Editing a minibinder against a CinA C-terminal domain-containing protein

Target, a CinA C-terminal domain-containing protein from Pseudomonadota: MQSVEQVVSFLEKYQLSLVTAESCTGGMMASLLAGVPGCGAVLDRGYVAYSPEAKQQCLGVDPGTIARYGLTSEEVAREMALGALDNSEANVALANTGLAEAEGEMDGLVCFACAMLMDGEPWVVSEHLRFDGERNQVREAAARHGLLQLPYYYERLRQAVAAKLPIEAAGG

Starting minibinder: MTPKGAGLLFEFRYKGRSYAARRLPDSDNELVVEVEESDSPTEASEKIREAEKDPSLGEVLSDEEVEELLDEAAEEAEAER

Computed backbone of the complex, before any changes:
């Protein structure tokens, strides 16, 4: 089990600069990182974007993606992460979009995405989970989950990129 | 990591072909679907969504089997140097 302090250490170790893009967590991922001494070396900036318009204007989320898949979708989370990466000085982006309280199967559903640049090319992973609890319990759990997953997301991205290298690297 | 089967969706290449993989909820298995190299992240996600509804459109592999594919692909990349 990792802690937020260990996430900061991980980012320092791999020389990663992180941007966050949050909806229902309301800036809590950035706030948890900011609570750790030394976070200024690893946290570039954070976006909080609730409305569809904010996601479009601040993060470049395609309105067609929102229309097709809804605000709470991995597709929107992926575009939020890619947009945050593109509009910052960071080399890793972590995004979430979710429904901390809703009817039925959507209740507590949070979608996450992590994107990074490798050789000028963005790579992305995503997931979704349903969190139990009251609205604020869901927000807190989701923010912590996203941060604590960051080393796992990074490792998967590194593996995926390594598997591609012979074709992409041949151009020299 | 506490929640197993977190549903992680990612893309990778193996032996010149492109794939998307999704971990199935609450399991050690992954749904794997071949995708086009030119597919955008949205297009790859759509193919996974379709295979989640119709498993005959993809293949279920264990997490260990997927790790082996990734390790093999990385080893082949190193060997080409």
């Amino acid at each position: 089990m990792q802690s937020v302090e260990q996430v900061v250490s991980f980012l320092e170790k791999y020389q990663l600069s992180l941007v966050t893009a949050e909806s229902c967590t309301g800036g809590m991922m950035a706030s948890l990182l900011a609570g750790v001494p030394g976070c200024g070396a690893v946290l570039d900036r954070g976006y909080v974007a609730y409305s569809p318009e904010a996601k479009q204007q601040c993060l470049g989320v395609d309105p067609g993606t929102i229309a097709r898949y809804g605000l709470t979708s991995e597709e929107v989370a992926r575009e939020m992460a890619l947009g945050a990466l593109d509009n910052s000085e960071a080399n890793v982006a972590l995004a979430n979009t979710g429904l901390a309280e809703a009817e039925g199967e959507m209740d507590g559903l949070v979608c996450f995405a992590c994107a990074m640049l490798m050789d000028g090319e963005p790579w992305v992973v995503s997931e979704h989970l349903r969190f139990d609890g009251e609205r604020n319990q869901v927000r807190e759990a989701a923010a912590r989950h996203g941060l604590l997953q960051l080393p796992y997301y990074y490792e998967r991205l590194r593996q995926a990129v390594a598997a591609k290298l012979p074709i992409e690297a041949a151009g020299g | 990591m506490t929640p197993k089967g977190a549903g992680l969706l990612f893309e990778f290449r193996y032996k010149g072909r492109s794939y998307a993989a999704r971990r199935l909820p609450d399991s050690d298995n992954e749904l794997v679907v071949e995708v086009e190299e030119s597919d955008s992240p949205t297009e790859a996600s759509e193919k996974i969504r379709e295979a989640e509804k119709d498993p005959s459109l993809g293949e279920v592999l264990s997490d260990e089997e997927v790790e082996e594919l990734l390790d093999e692909a990385a080893e082949e990349a190193e060997a080409e140097r």

All structures and binding outcomes here were computed, and none was measured.

1. With Arg13→Gln + Glu67→Gln in the binder, the target was predicted to be engaged far better than by the starting design. On the first strand, Gln13 lay against target Lys164 as arginine had, perhaps with less charge repulsion. On the second helix, Gln67 replaced a salt bridge to target Arg156 with a hydrogen bond and kept another to target Gln159. Neither edit was tested alone, and the pair became the running best.

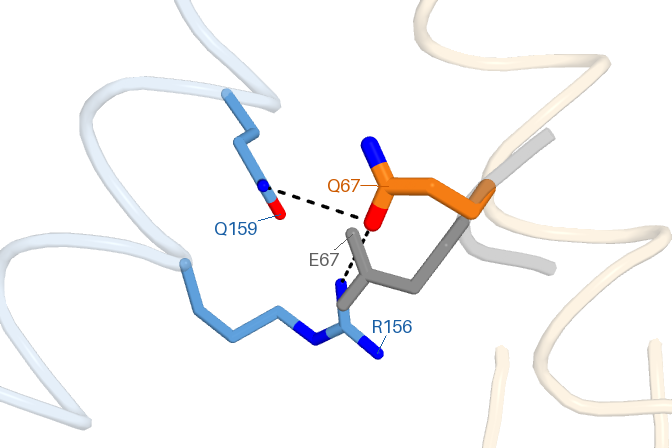
Glu67→Gln beside target Arg156 and Gln159, with the old side chain gray, the new one orange and target residues blue. Dashes in these pictures mark polar contacts in a single prediction; some don't hold up in repeat predictions, and the text doesn't count them.

2. The computed verdict on Leu8→Met + Gln13→Val was reduced binding. The binder's loop residue Leu8 had nestled among target Val125, Glu127, Tyr152, Tyr153 and Arg156, and methionine kept all but Glu127. Val13 left target Lys164 and only grazed Ala163, while binder Gln67 lost its bond to target Arg156. Either looser fit may have mattered, and both edits were dropped.

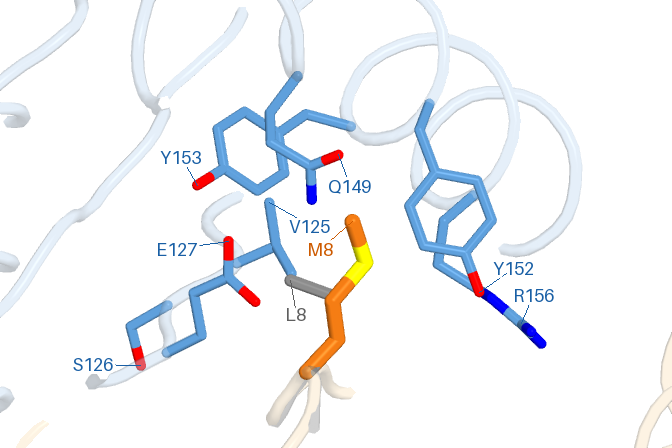
Leu8→Met among target Val125, Glu127, Tyr152, Tyr153 and Arg156.

3. The Leu8→Lys + Phe10→Gln + Pro41→Asp variant was expected to bind far more weakly than the running best. Binder Phe10 had shared target Val125 and Arg156 with binder Leu8, and Pro41, in the binder's first helix, had rested on target Leu82 and Val124. The variant could not be placed reliably and was discarded. Polar or charged side chains probably suited these largely hydrophobic patches poorly.

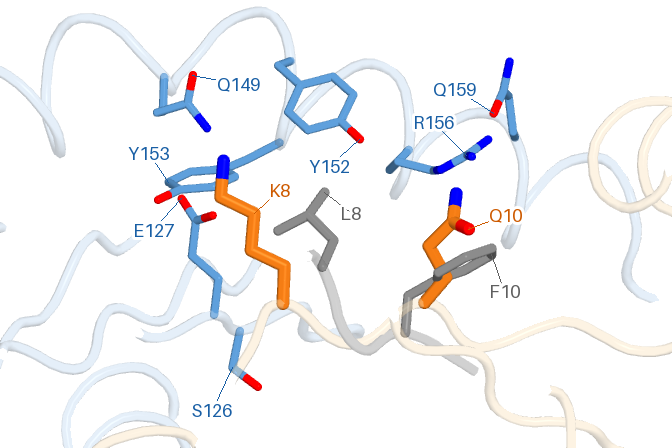
Leu8→Lys + Phe10→Gln, overlaid on the earlier pose, near target Tyr152, Tyr153 and Arg156.

4. In predicted binding, the Phe10→Leu + Arg22→Phe + Ser45→Arg variant fell far short of the running best. The edits removed an aromatic ring from target Val125 and Arg156, the second strand's salt bridge to target Glu74, and a small first-helix hydroxyl bonded to target Glu75. No dependable pose emerged to show the new contacts, and nothing was kept.

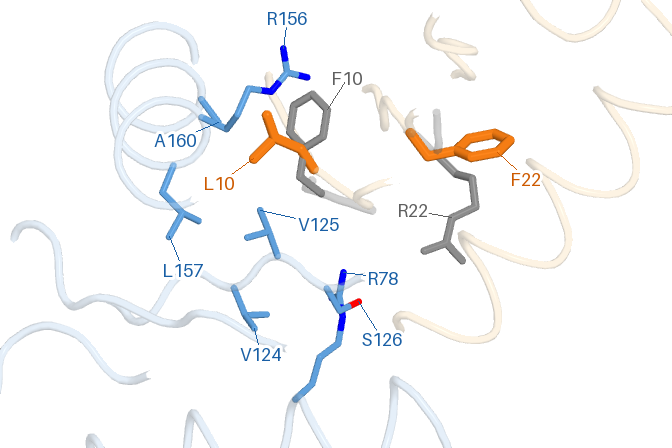
Phe10→Leu + Arg22→Phe with target Arg78, Val125 and Arg156.

5. Modelled binding with Phe12→Ile + Pro41→Tyr + Ala77→Gln worsened sharply. Binder Phe12 had touched target Ala160, and binder Ala77 had touched target Leu165. Larger residues may have fitted badly where compact proline and alanine had sat, or the lost ring may have mattered, but the pose was too uncertain to tell. The running best stood.

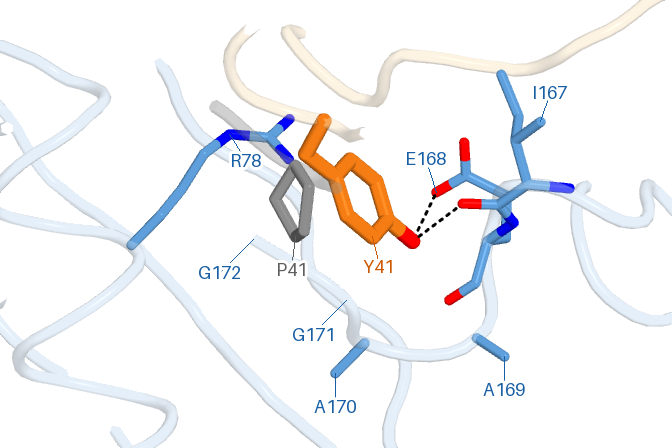
Pro41→Tyr with target Arg78 and Ile167 through Gly172.

6. The Leu8→Ala + Ser45→Arg + Glu76→His variant showed greatly reduced predicted binding. Alanine removed most of the leucine that had reached target Tyr152 and Tyr153, arginine again replaced the serine at target Glu75, and histidine replaced a glutamate lying against target Leu165. Lost packing and crowding were plausible causes, though no trustworthy pose confirmed them. The edits were dropped.

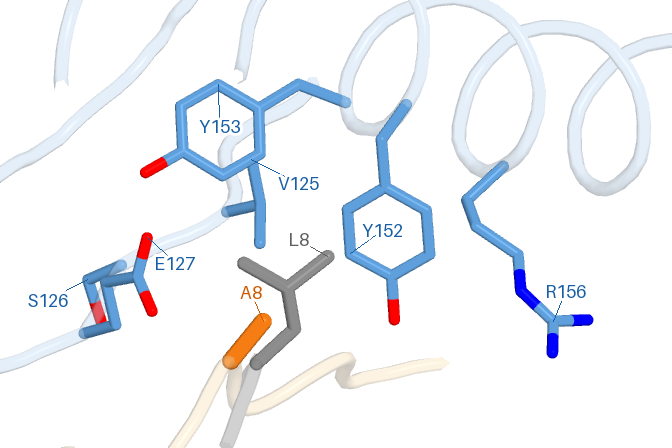
Leu8→Ala with target Val125, Tyr152 and Tyr153.

7. With Lys4→Arg + Ala73→Arg + Glu76→Met in place, predicted engagement was far worse than for the running best. Binder position 4 kept its backbone hydrogen bond with target Arg130. On the second helix, Arg73 stayed against target Ala163 and added bonds to the backbone there and at Lys164, while Met76 lost hold of target Leu165. These contacts did not explain so large a decline, and the variant was set aside.

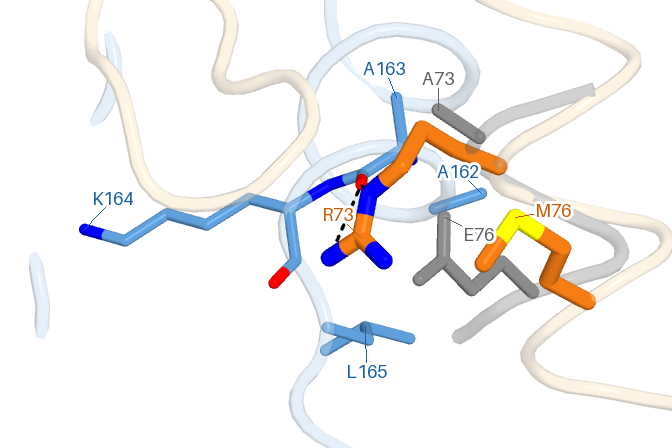
Ala73→Arg + Glu76→Met beside target Ala163, Lys164 and Leu165.

8. The predicted verdict on Ala6→Gly + Gln13→Arg + Glu30→Gln was weaker binding. Binder Gly6 kept the backbone bond to target His128 but lost alanine's packing there. Binder Arg13 reached target Ile167 while returning a positive charge beside Lys164. Target Arg156 lost both its salt bridge to Glu30, on the binder's third strand, and its bond to binder Gln67. Poorer charge matching may have been responsible, and the running best stayed.

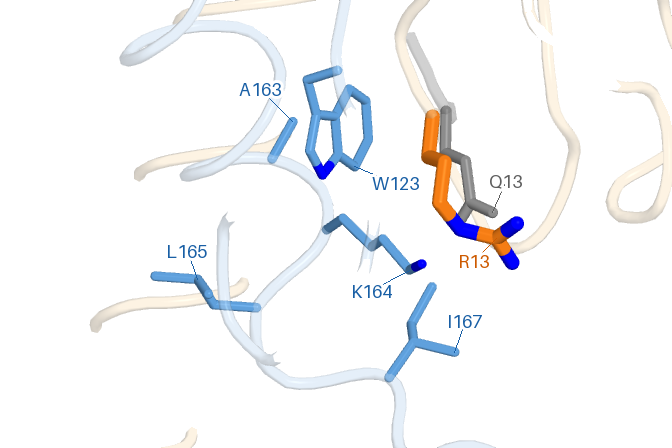
Gln13→Arg near target Lys164 and Ile167.

9. The Gln13→Arg + Glu80→Ala variant was expected to bind much more weakly than the running best. The new side chains still met target Lys164 and Pro166, respectively, but binder Thr42 slipped from target Glu75 and binder Ala77 from target Leu165. The pair was rejected. As in steps 1 and 8, the design with Gln13 beat the one with Arg13, consistent with repulsion from target Lys164, although other edits always came along.

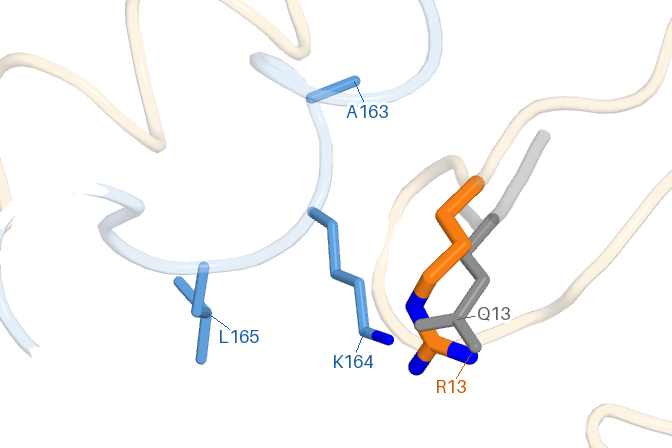
Gln13→Arg beside target Ala163, Lys164 and Leu165.

10. In computed binding, the Arg23→Lys + Ala73→Gly + Glu76→Ile variant outperformed the running best. Binder Lys23 gave up a faint contact with target Tyr152. On the second helix, firmer packing gave way to light touches, by Gly73 on target Ala162 and Ala163 and by Ile76 on target Leu165. Binder Gln67 also lost its bond to target Arg156 in this model. The thinner contacts did not account for the gain, but all three edits were carried forward.

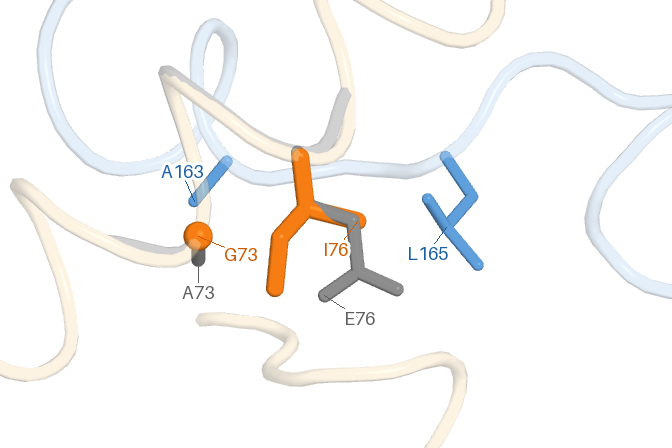
Ala73→Gly + Glu76→Ile beside target Ala163 and Leu165.

11. Predicted binding with Ala6→Gly + Leu9→Trp improved. Binder Gly6 again kept only its backbone bond to target His128. On the first strand, Trp9 retained backbone pairing with target Ser126 and packing against Arg78. Target Arg78 lost a hydrogen bond to the backbone of binder residue 9 and a salt bridge to binder Glu11, but gained a bond to binder Ser45. Binder Leu70 also reached target Arg156, while binder Pro41 left target Leu82. An indole ring can pair favorably with arginine, which may have helped, though tryptophan was not tested alone. Both edits joined the running best.

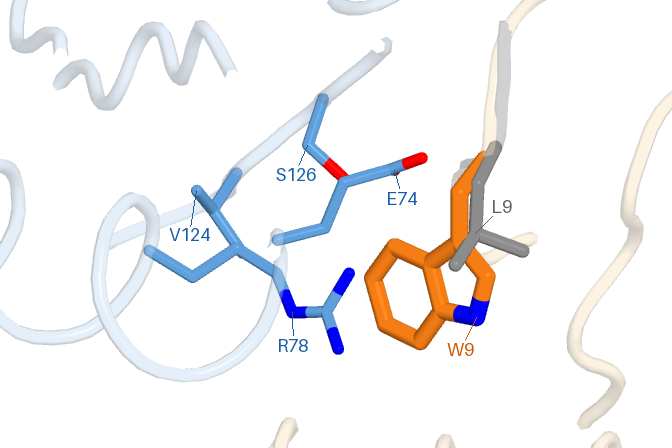
Leu9→Trp near target Glu74, Arg78 and Ser126.

12. The Glu46→Ser + Gly73→Phe variant showed far weaker modelled binding. Glu46, on the binder's first helix, had made a salt bridge to target Arg68 and a hydrogen bond to Tyr69, both of which serine scarcely reached. Phe73 spread over target Ala163, Lys164 and Leu165, but binder Leu70 and Glu80 lost target Gln159 and Pro166, respectively. The missing charge pair or a shifted second helix could have been the cause. Neither edit was kept.

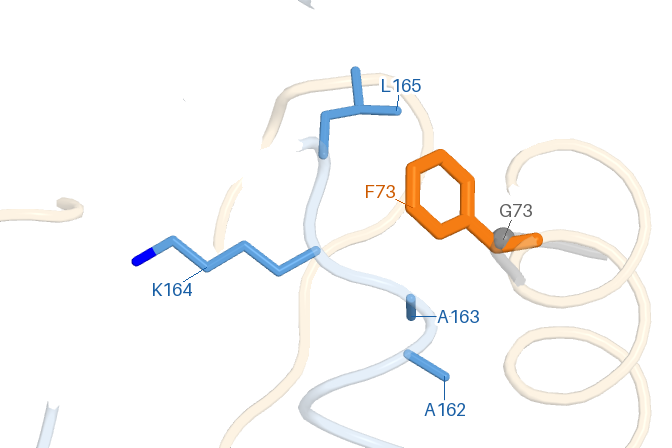
Gly73→Phe beside target Ala163, Lys164 and Leu165.

13. With Met1→Ile + Pro3→Phe in place, the target was predicted to be engaged about as well as by the running best. Binder Ile1 kept target Asp132 and Gln137 and exchanged Phe131 for Gly133, Val138 and Ala141. Like proline, binder Phe3 covered target Leu129 and Phe131. Gains elsewhere, including bonds from binder Thr2 to target Asp132, may have been offset by losses such as the bond from binder Ser45 to target Arg78. The running best was unchanged.

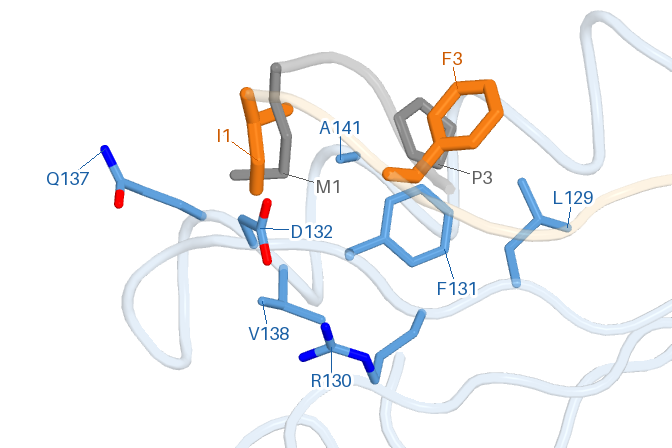
Met1→Ile + Pro3→Phe near target Leu129, Phe131, Asp132 and Gln137.

14. The computed verdict on Arg22→Lys + Arg81→Asn was greatly reduced binding. Binder Arg22 had formed the salt bridge to target Glu74, whereas the terminal Arg81 had only skimmed the target between Val161 and Pro166. Lysine preserved the charge, so arginine's reach and forked hydrogen-bonding group may have mattered. With two edits and no reliable pose, that remained an inference, and both were dropped.

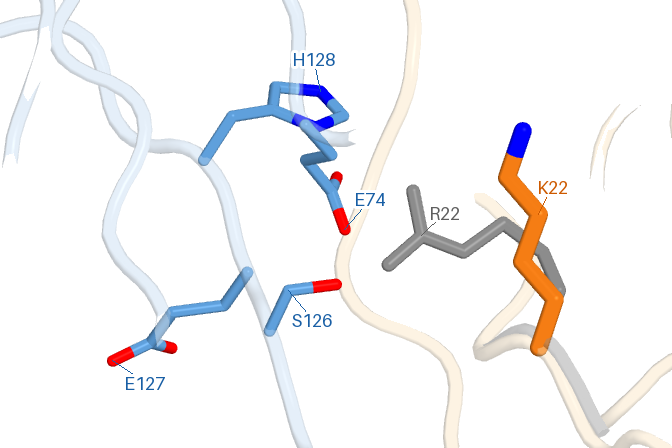
Arg22→Lys, overlaid on the earlier pose, near target Glu74.

15. In predicted binding, the Lys4→Pro + Trp9→Leu variant underperformed the running best. Proline, which has no backbone amide hydrogen, lost the backbone bond to target Arg130, and binder Pro3 came away from target Leu129 and Phe131. Leucine restored the earlier bonds around target Arg78, including the salt bridge from binder Glu11, while the bond from binder Ser45 vanished. A disturbed loop, the missing indole or both may have hurt, and neither edit was retained.

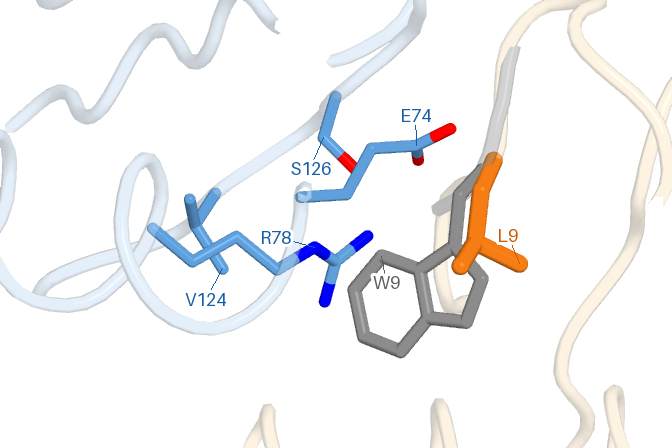
Trp9→Leu near target Glu74, Arg78 and Ser126.

The best design came from step 11 and was predicted to bind far better than the start. It carried Ala6→Gly + Leu9→Trp + Arg13→Gln + Arg23→Lys + Glu67→Gln + Ala73→Gly + Glu76→Ile.

Final sequence: MTPKGGGLWFEFQYKGRSYAARKLPDSDNELVVEVEESDSPTEASEKIREAEKDPSLGEVLSDEEVQELLDEGAEIAEAER

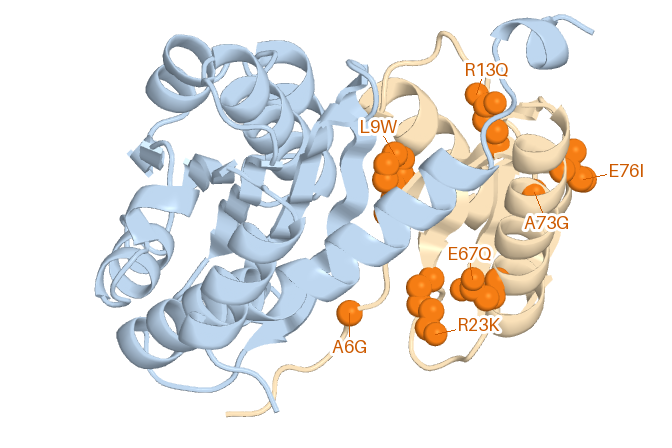
The final complex, with the target pale blue, the binder pale orange and side chains that differ from the start as orange spheres.

The predictions favored a binder whose backbone at positions 4, 6 and 9 paired with target Arg130, His128 and Ser126. Alongside, they favored hydrophobic binder residues: Leu8 and Phe10 around target Val125 and Arg156, Trp9 against target Arg78, Phe12 on target Ala160, and compact Pro41 on target Val124. The preferred polar contacts joined binder Arg22 to target Glu74, binder Ser45 and Arg49 to target Glu75, and binder Glu46 to target Arg68 and Tyr69. Neutral glutamines at binder positions 13 and 67 were favored beside target Lys164 and Arg156.

Because edits always came in groups, the cautions about single positions were tentative. The predictions disfavored binders with charged or shortened residues in the hydrophobic patch, arginine at 13 or 45, proline at 4, bulk at 73, or replacements for Arg22 or Glu46. Added contacts alone did not reliably signal better predicted binding.